User: The target is an XRE family transcriptional regulator from Eubacteriales: MTEEEKRFHEKVAGRLFEMRDAAGMTQEKLAEKAGVQSNSIHRYEVADRKIGLYTAVKVADALNTTVERLIPEEYIHKTEKTDIEREAEDVFHQLSPEEQKMLLRQMKGLLAVPA

The starting antibody Fv, numbered sequentially along each chain, is: VH: DVQLQESGPSLVKPSQTLSLTCSVTGDSISLVIWSWIRKFPGNRLEYMGYVSLEGRTFYNPSLKSRISITRDTSKNQYYLDLNSVTTEDTATYYCANFLLSYWGQGTLVTVSA VL: DIVLTQSPATLSVTPGNSVSLSCRASQSSDILPHWYQQKSHESPRLLIKATSTLESGIPSRFSGSGSGTDFTLSINSVETEDFGMYFCQQNHDRGVTFGGGTKLEIK

The predicted pose of the binder on its target:
């Protein structure tokens, strides 16, 4: 394991600890909720065991968060949304479920318009 | 590579506040959880506490009313303040990461009248 | 908090012989103690992570074992650079504690 990879896992370990501690959850409780062995969380938090993607998903779900939050920021690629994309999301979230469904049908209708 | 260096006074009078700085190079302090540890004469180690990624702190219960750990991300430094010191606080003080896998060189602080 | 008791307090050994250092936990709670070496005028150095995982750059003559409440650091064929203090440490949940240390010295 390279020094860069070792440091990556040490930073993942710190992020896991931070999110678990913020949730007020013991390592044992998180392990139970994520469906892993009781000492697996401890091994991840001391960077003794690499956390695999499937396990990271289960752990993130158990913490009500995303796998992205486990990844050190220097490894995250961010895409920028246009102003209209941002406004569209804001408007969509303000609609009722029925209105959302109706709007989605209208948008799909536009995609079906022949050139 | 990450390097840690402790700095501060080597002599503090009883009842005063012991204040130390850990200067970090090679990484941003906001990406790591940082610790303070001390070693007493007689080779006993004591974990003092940490400051987390989001600035939360943990303090050893034996020190809770006297200890403060803070950080300044713009200076890439974190700090230890220990109030109301006595001669029993004479020790070598270390900064380290949360996993205690790399340490500063240590600084001896003597508390004496 | 979990108390770690190390024994013996001092261990005298002739270079070339093998030794075992003991760390006993006050309770069984799935802890995975770490082992550190500290030589005179140096900072602690991590030797063994999570009971048995050898840290990068540490000689293979060092090994760790144990479970429950009893943990052991073994040094096979002690070399002169090995003399110094050895500490076990645990960080189960928010509790972080060190053992009292074992001084390894030349016989």
């Amino acid at each position: 394991m390279t020094e860069e990879e070792k440091r990556f896992h040490e930073k993942v370990a710190g992020r896991l600890f931070e999110m678990r501690d913020a949730a007020g959850m013991t390592q044992e409780k998180l392990a139970e909720k994520a469906g892993v062995q009781s000492n697996s969380i401890h091994r991840y938090e001391v960077a003794d065991r690499k956390i695999g993607l499937y396990t990271a998903v289960k752990v993130a779900d158990a913490l009500n968060t995303t796998v992205e939050r486990l990844i050190p920021e220097e490894y995250i690629h961010k895409t920028e949304k246009t102003d209209i994309e941002r406004e569209a999301e804001d408007v969509f979230h303000q609609l009722s479920p029925e209105e959302q469904k109706m709007l989605l049908r209208q948008m799909k209708g536009l995609l079906a318009v022949p050139a | 590579d990450v390097q840690l260096q402790e700095s501060g006074p080597s002599l503090v009078k009883p009842s005063q506040t012991l204040s130390l700085t850990c200067s970090v190079t090679g990484d941003s302090i906001s990406l790591v959880i940082w610790s303070w540890i001390r070693k007493f004469p007689g080779n006993r180690l004591e974990y003092m506490g940490y400051v987390s990624l989001e600035g939360r702190t943990f303090y050893n219960p034996s020190l809770k009313s006297r200890i403060s750990i803070t950080r300044d991300t713009s200076k890439n430094q974190y700090y230890l303040d220990l109030n109301s010191v006595t001669t029993e606080d004479t020790a070598t003080y270390y900064c380290a990461n949360f996993l205690l896998s790399y340490w500063g060189q240590g600084t001896l602080v003597t508390v004496s009248a | 908090d979990i108390v770690l008791t190390q024994s013996p307090a001092t261990l005298s050994v002739t270079p070339g012989n093998s030794v075992s250092l003991s760390c006993r936990a006050s309770q069984s709670s799935d802890i995975l103690p770490h082992w550190y070496q500290q030589k005179s005028h140096e900072s602690p150095r991590l030797l063994i992570k999570a009971t048995s995982t050898l840290e990068s750059g540490i000689p293979s003559r060092f090994s760790g074992s144990g479970s429950g409440t009893d943990f052991t650091l073994s040094i096979n064929s002690v070399e002169t650079e090995d003399f110094g203090m050895y500490f076990c440490q645990q960080n189960h949940d928010r509790g972080v504690t060190f053992g009292g240390g074992t001084k390894l010295e030349i016989k």

Reply: All structures and effects of sequence changes here are computed, not measured.

User: Is heavy S52Y with light R94N expected to enhance or reduce affinity?

Reply: Neither is expected, so the parent sequence stays. Heavy Y52 trades a hydrogen bond to target E18 for one to D21, and packs against F17 and E18. Light N94 replaces a salt bridge to target D21 with a hydrogen bond and touches F17. Gains and losses may cancel.

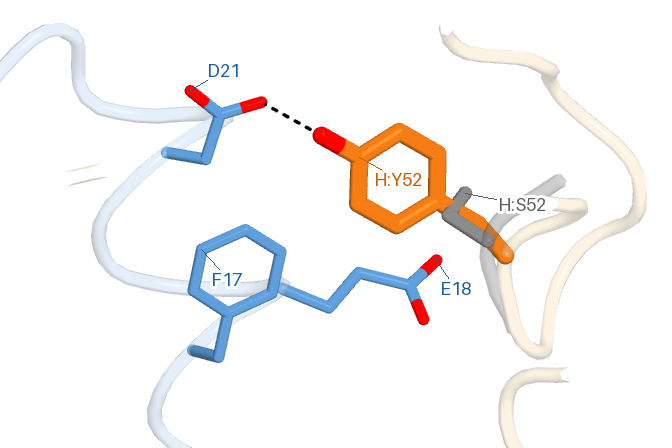
Heavy S52Y near target F17, E18 and D21, with the old side chain gray, the new one orange and target residues blue. Here and below, any dashes link polar atoms that lie close in one sampled model; the description keeps to bonds found in a majority of the models.

User: Will the target be bound less tightly after light A50Y and N91F?

Reply: Yes, far less tightly, by prediction. In the parent sequence, light A50 rests against target D48, and light N91 grazes H42 and V46. The mutant has no reliable modelled placement, so crowding by the rings is only a guess.

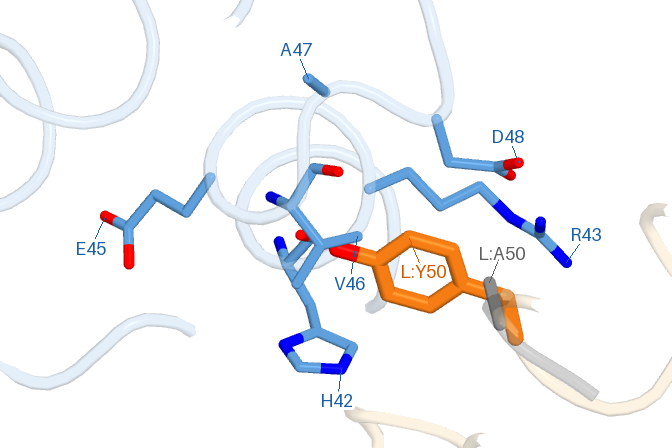
Light A50Y laid onto the parent sequence's pose, near target H42, R43 and E45 to D48.

User: Do heavy G26Y and light D93I weaken or strengthen the grip?

Reply: They weaken the predicted grip. Heavy position 26 makes no lasting contact either way. Light D93 forms a salt bridge with target R20 and a hydrogen bond to Q27's backbone. Isoleucine loses both, which is the likelier cause.

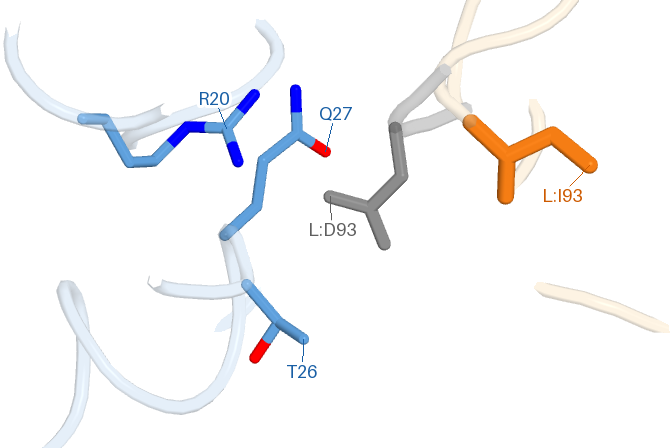
Light D93I near target R20, T26 and Q27.

User: Are heavy Y50W and light D30N likely to strengthen binding?

Reply: Yes, likely, and this mutant becomes the parent sequence. In CDR-H2, heavy W50 keeps tyrosine's packing against target F17 and also reaches D21. Light N30 keeps the hydrogen bond to target S38 while shedding a charge. The broader ring may help, but neither change is tested alone.

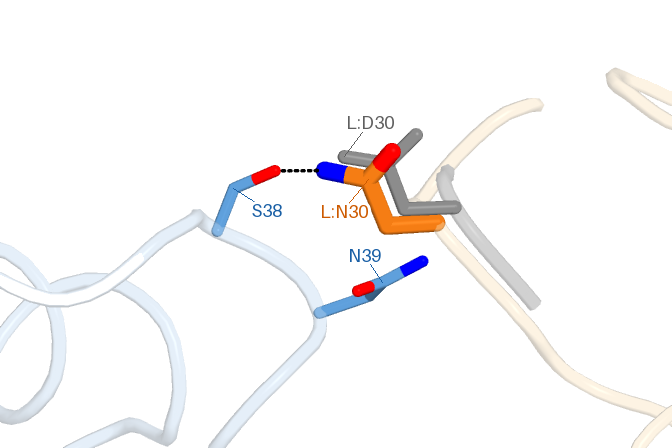
Light D30N near target S38 and N39.

User: Should heavy S101Y with light N30S raise or lower affinity?

Reply: It is expected to lower it. Heavy S101 only brushes target E10, whereas tyrosine packs there and bonds to V46's backbone. But light S30, perhaps too short, loses the bond to target S38, and light D93 loses its salt bridge to R20.

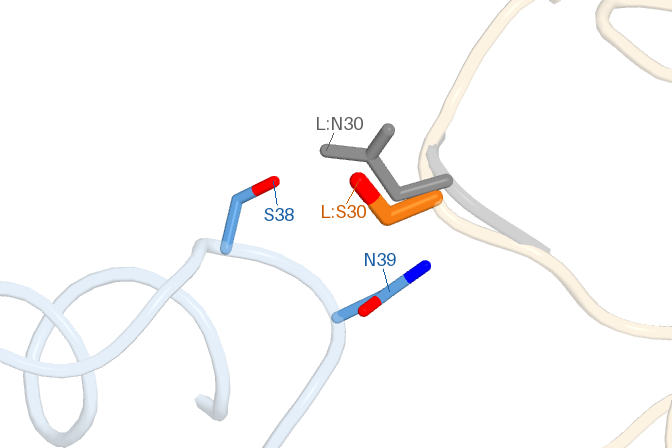
Light N30S near target S38 and N39.

User: Is the target held less tightly with heavy R56H and S101N?

Reply: Yes, less tightly in the model. Heavy N101 gains a hydrogen bond to target E10. However, heavy R56 bridges both E18 and D21 on the target, and the shorter, mostly neutral histidine hardly reaches E18 or A22. That loss probably dominates.

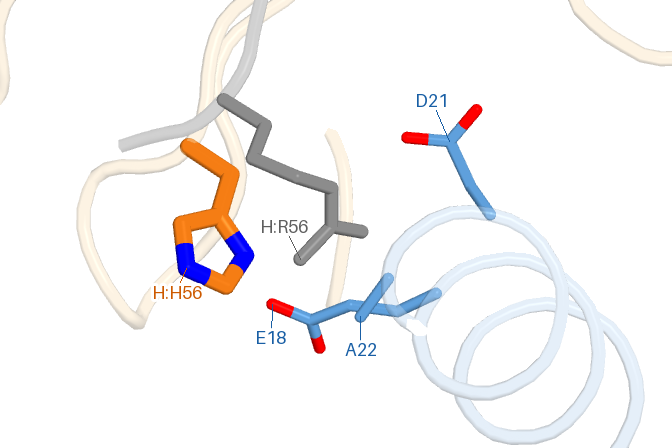
Heavy R56H near target E18, D21 and A22.

User: What do heavy W50H and light D93L do to the grip?

Reply: They greatly weaken it, as computed. Heavy H50 only skims target F17, where tryptophan covers F17 and D21. Light L93 gives up aspartate's contacts with target R20, T26 and Q27, a polar patch that seems ill suited to a hydrocarbon side chain.

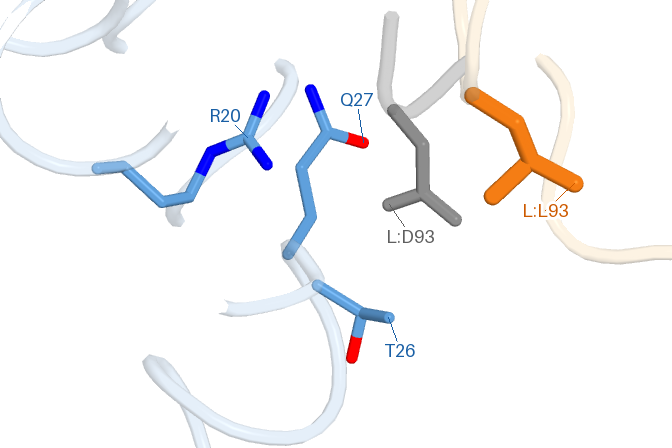
Light D93L near target R20, T26 and Q27.

User: Are heavy R56Y and light R94H likely to improve binding?

Reply: No, they probably weaken it greatly. Heavy Y56 scarcely meets target E18, and light H94 leaves D21 to pack against F17. The acidic E18 and D21 lose their salt bridges to both arginines, plausibly explaining the drop.

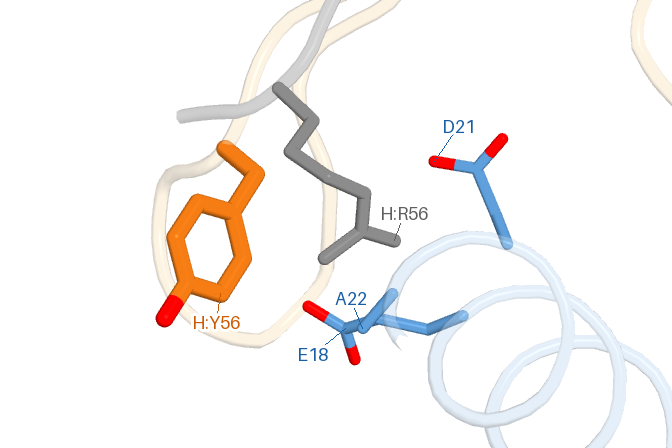
Heavy R56Y near target E18, D21 and A22.

User: Is heavy S52H with light L32I expected to enhance or reduce affinity?

Reply: It is expected to reduce it. Heavy H52 lies against target E18 without serine's hydrogen bond. Light I32 packs against target H42 and R43 just as leucine does, so suspicion falls more on the histidine.

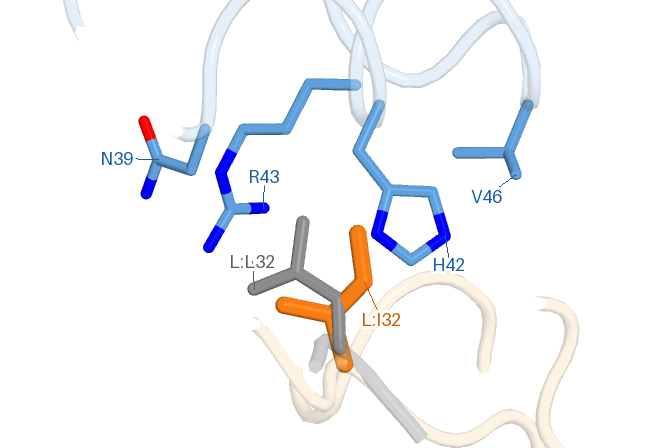
Light L32I near target N39, H42, R43 and V46.

User: Will binding be looser after heavy W50K and light T53R?

Reply: Yes, it is predicted to be looser. Light R53 turns a hydrogen bond with target D48 into a salt bridge. But heavy K50 touches only target F17, and heavy R56 loses some contact with E18 and D21. The ring may support that cluster better than flexible lysine.

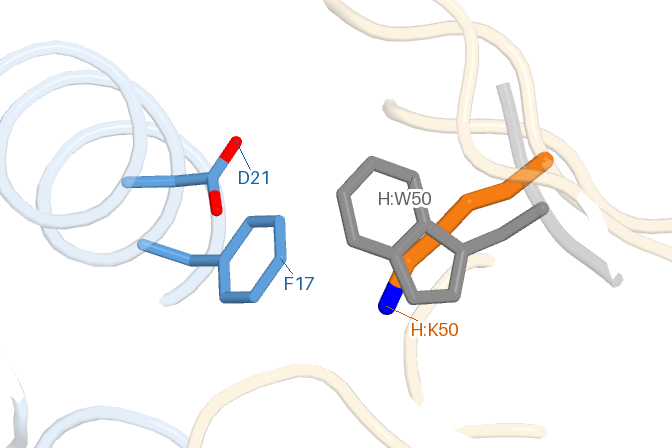
Heavy W50K near target F17 and D21.

User: Do heavy V32D and W50Y weaken or strengthen the hold?

Reply: They weaken the modelled hold. Heavy V32 sits against target G14, where the lack of a side chain exposes the helix, and aspartate loses that contact. Heavy Y50 keeps target F17 but not D21, and heavy R56 loses its bridge to E18. Either change could be responsible.

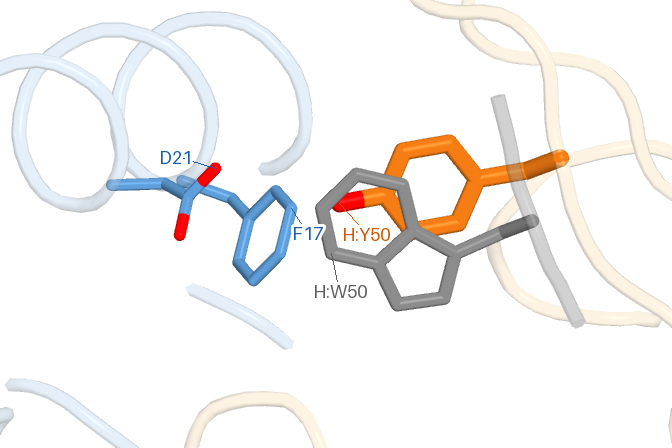
Heavy W50Y near target F17 and D21.

User: Is light K49E with D93N likely to strengthen binding?

Reply: No, it probably weakens it sharply. Light K49, a framework residue, bonds to the backbone of target V46 and A47 beside acidic D48, and glutamate largely withdraws. Light N93 keeps the backbone bonds to target R20 and Q27 but not the salt bridge. Both changes appear to spoil charge matching.

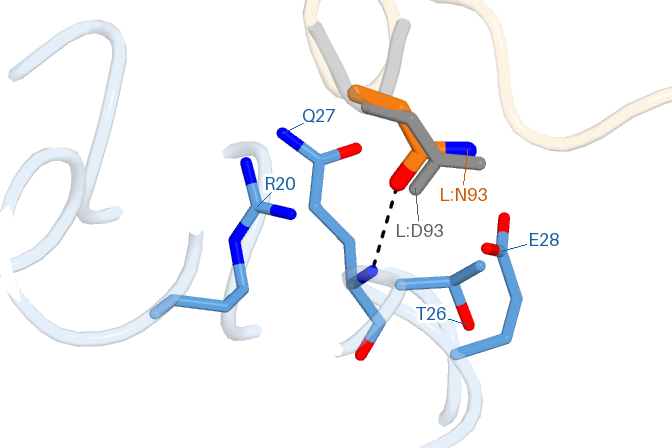
Light D93N near target R20, T26, Q27 and E28.

User: Should affinity rise or fall with heavy S52G and light D93W?

Reply: A large fall is expected. Heavy G52 has no hydroxyl to bond with target E18. Light W93 abandons target R20, T26 and Q27 and merely grazes F17, so polar anchors disappear on both chains.

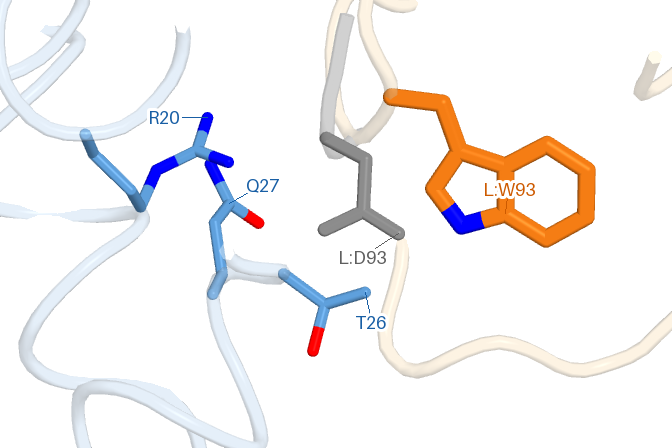
Light D93W near target R20, T26 and Q27.

User: Will the target be bound less tightly after heavy F98Y and light A50K?

Reply: Yes, much less tightly, the model predicts. Heavy Y98 keeps target F17 and adds a bond to E45's backbone, while light K50 adds a salt bridge to D48. Yet light L32 loses its packing against target H42 and R43. The larger side chains may displace it, though the contacts don't fully explain the drop.

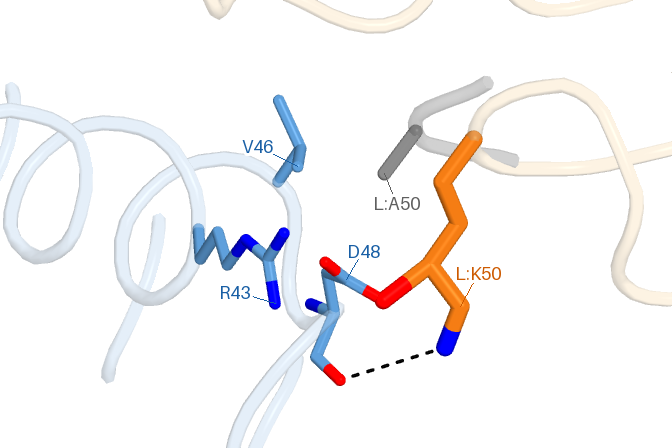
Light A50K near target R43, V46 and D48.

User: Do heavy L31T and S101N weaken or strengthen the grip?

Reply: They strengthen the predicted grip, and this mutant becomes the parent sequence. Heavy T31 gives up most of leucine's packing against target K11. In CDR-H3, heavy N101 reaches further than serine and bonds to target E10, taking over from heavy Y102. Heavy L53 also gains contact with target G14. Heavy S101N appeared in a poorer mutant with R56H, so its own contribution is uncertain.

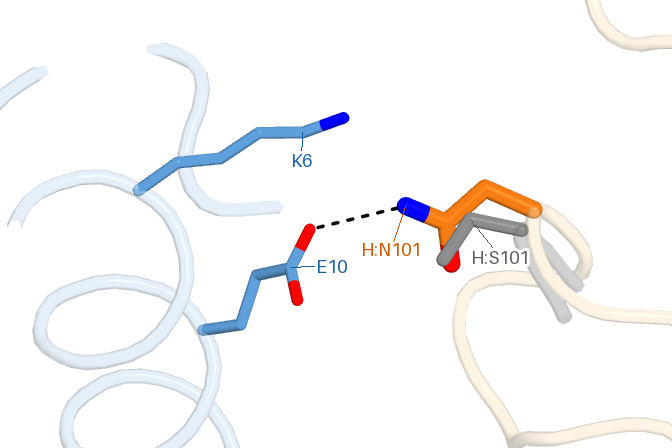
Heavy S101N near target K6 and E10.

User: Are heavy L53F and light K49D likely to tighten binding?

Reply: No, they probably loosen it greatly. Heavy F53 still packs against target G14, R15 and E18, but its loop loses backbone bonds to E18. Light D49 loses lysine's bonds to target V46 and A47 and puts a negative charge beside D48, likely causing repulsion.

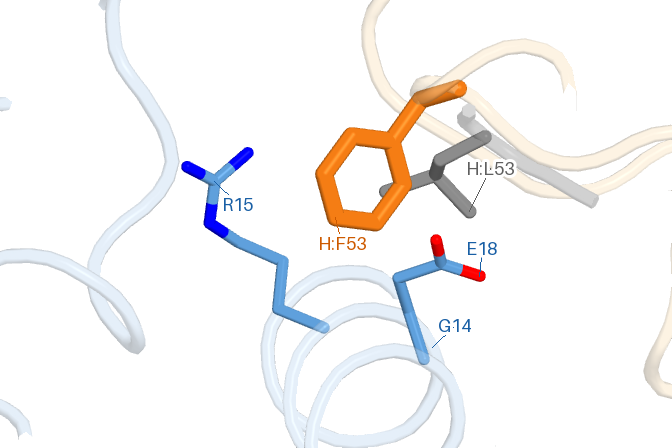
Heavy L53F near target G14, R15 and E18.

User: Is heavy S52D with light N91V expected to enhance or reduce affinity?

Reply: It is expected to reduce it. Heavy D52 replaces a hydrogen bond to target E18 with a like charge beside it. Light V91 trades asparagine's bond to target H42 for packing against V46. Both plausibly cost something.

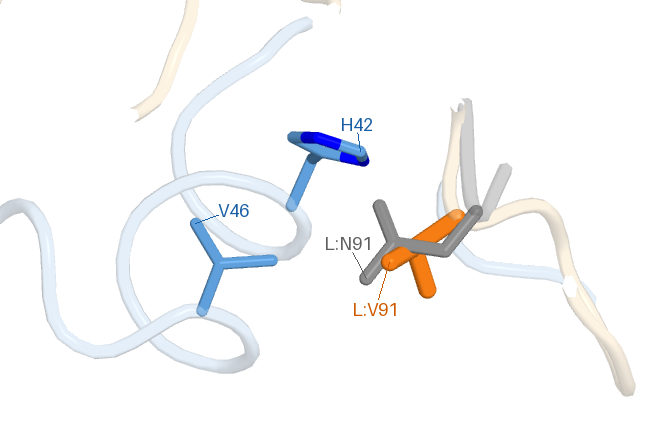
Light N91V near target H42 and V46.

User: Which design is best overall?

Reply: The one carrying heavy L31T, Y50W and S101N with light D30N. It has a confidently modelled interface and is predicted to bind far better than the start: VH: DVQLQESGPSLVKPSQTLSLTCSVTGDSISTVIWSWIRKFPGNRLEYMGWVSLEGRTFYNPSLKSRISITRDTSKNQYYLDLNSVTTEDTATYYCANFLLNYWGQGTLVTVSA VL: DIVLTQSPATLSVTPGNSVSLSCRASQSSNILPHWYQQKSHESPRLLIKATSTLESGIPSRFSGSGSGTDFTLSINSVETEDFGMYFCQQNHDRGVTFGGGTKLEIK

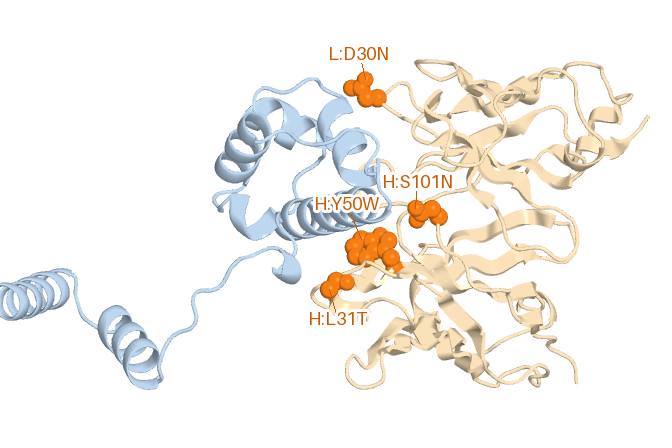
The final complex, with the target pale blue, the binder pale orange and side chains that differ from the start as orange spheres.

User: What does this target want from a binder?

Reply: The changes all come in pairs, so preferences at single positions are inferences. The predictions favor aromatic packing on target F17 from heavy W50 and F98, with leucines at heavy 53 and 99 and light 32 covering the nearby helix surfaces.

They also favor matched charges: heavy R56 against target E18 and D21, light K49 beside D48, and light D93 against R20. Light R94 pairs with target D21 too, though asparagine is tolerated there alongside heavy Y52. Small polar side chains supply hydrogen bonds: heavy S52 to target E18, heavy N101 to E10, light N30 to S38 and light N91 to H42.

They disfavor acids at light 49 or heavy 52, bulk at light 50, smaller side chains at heavy 50, and losing the charge at heavy 56 or light 93. An added salt bridge does not appear to make up for disturbing these contacts.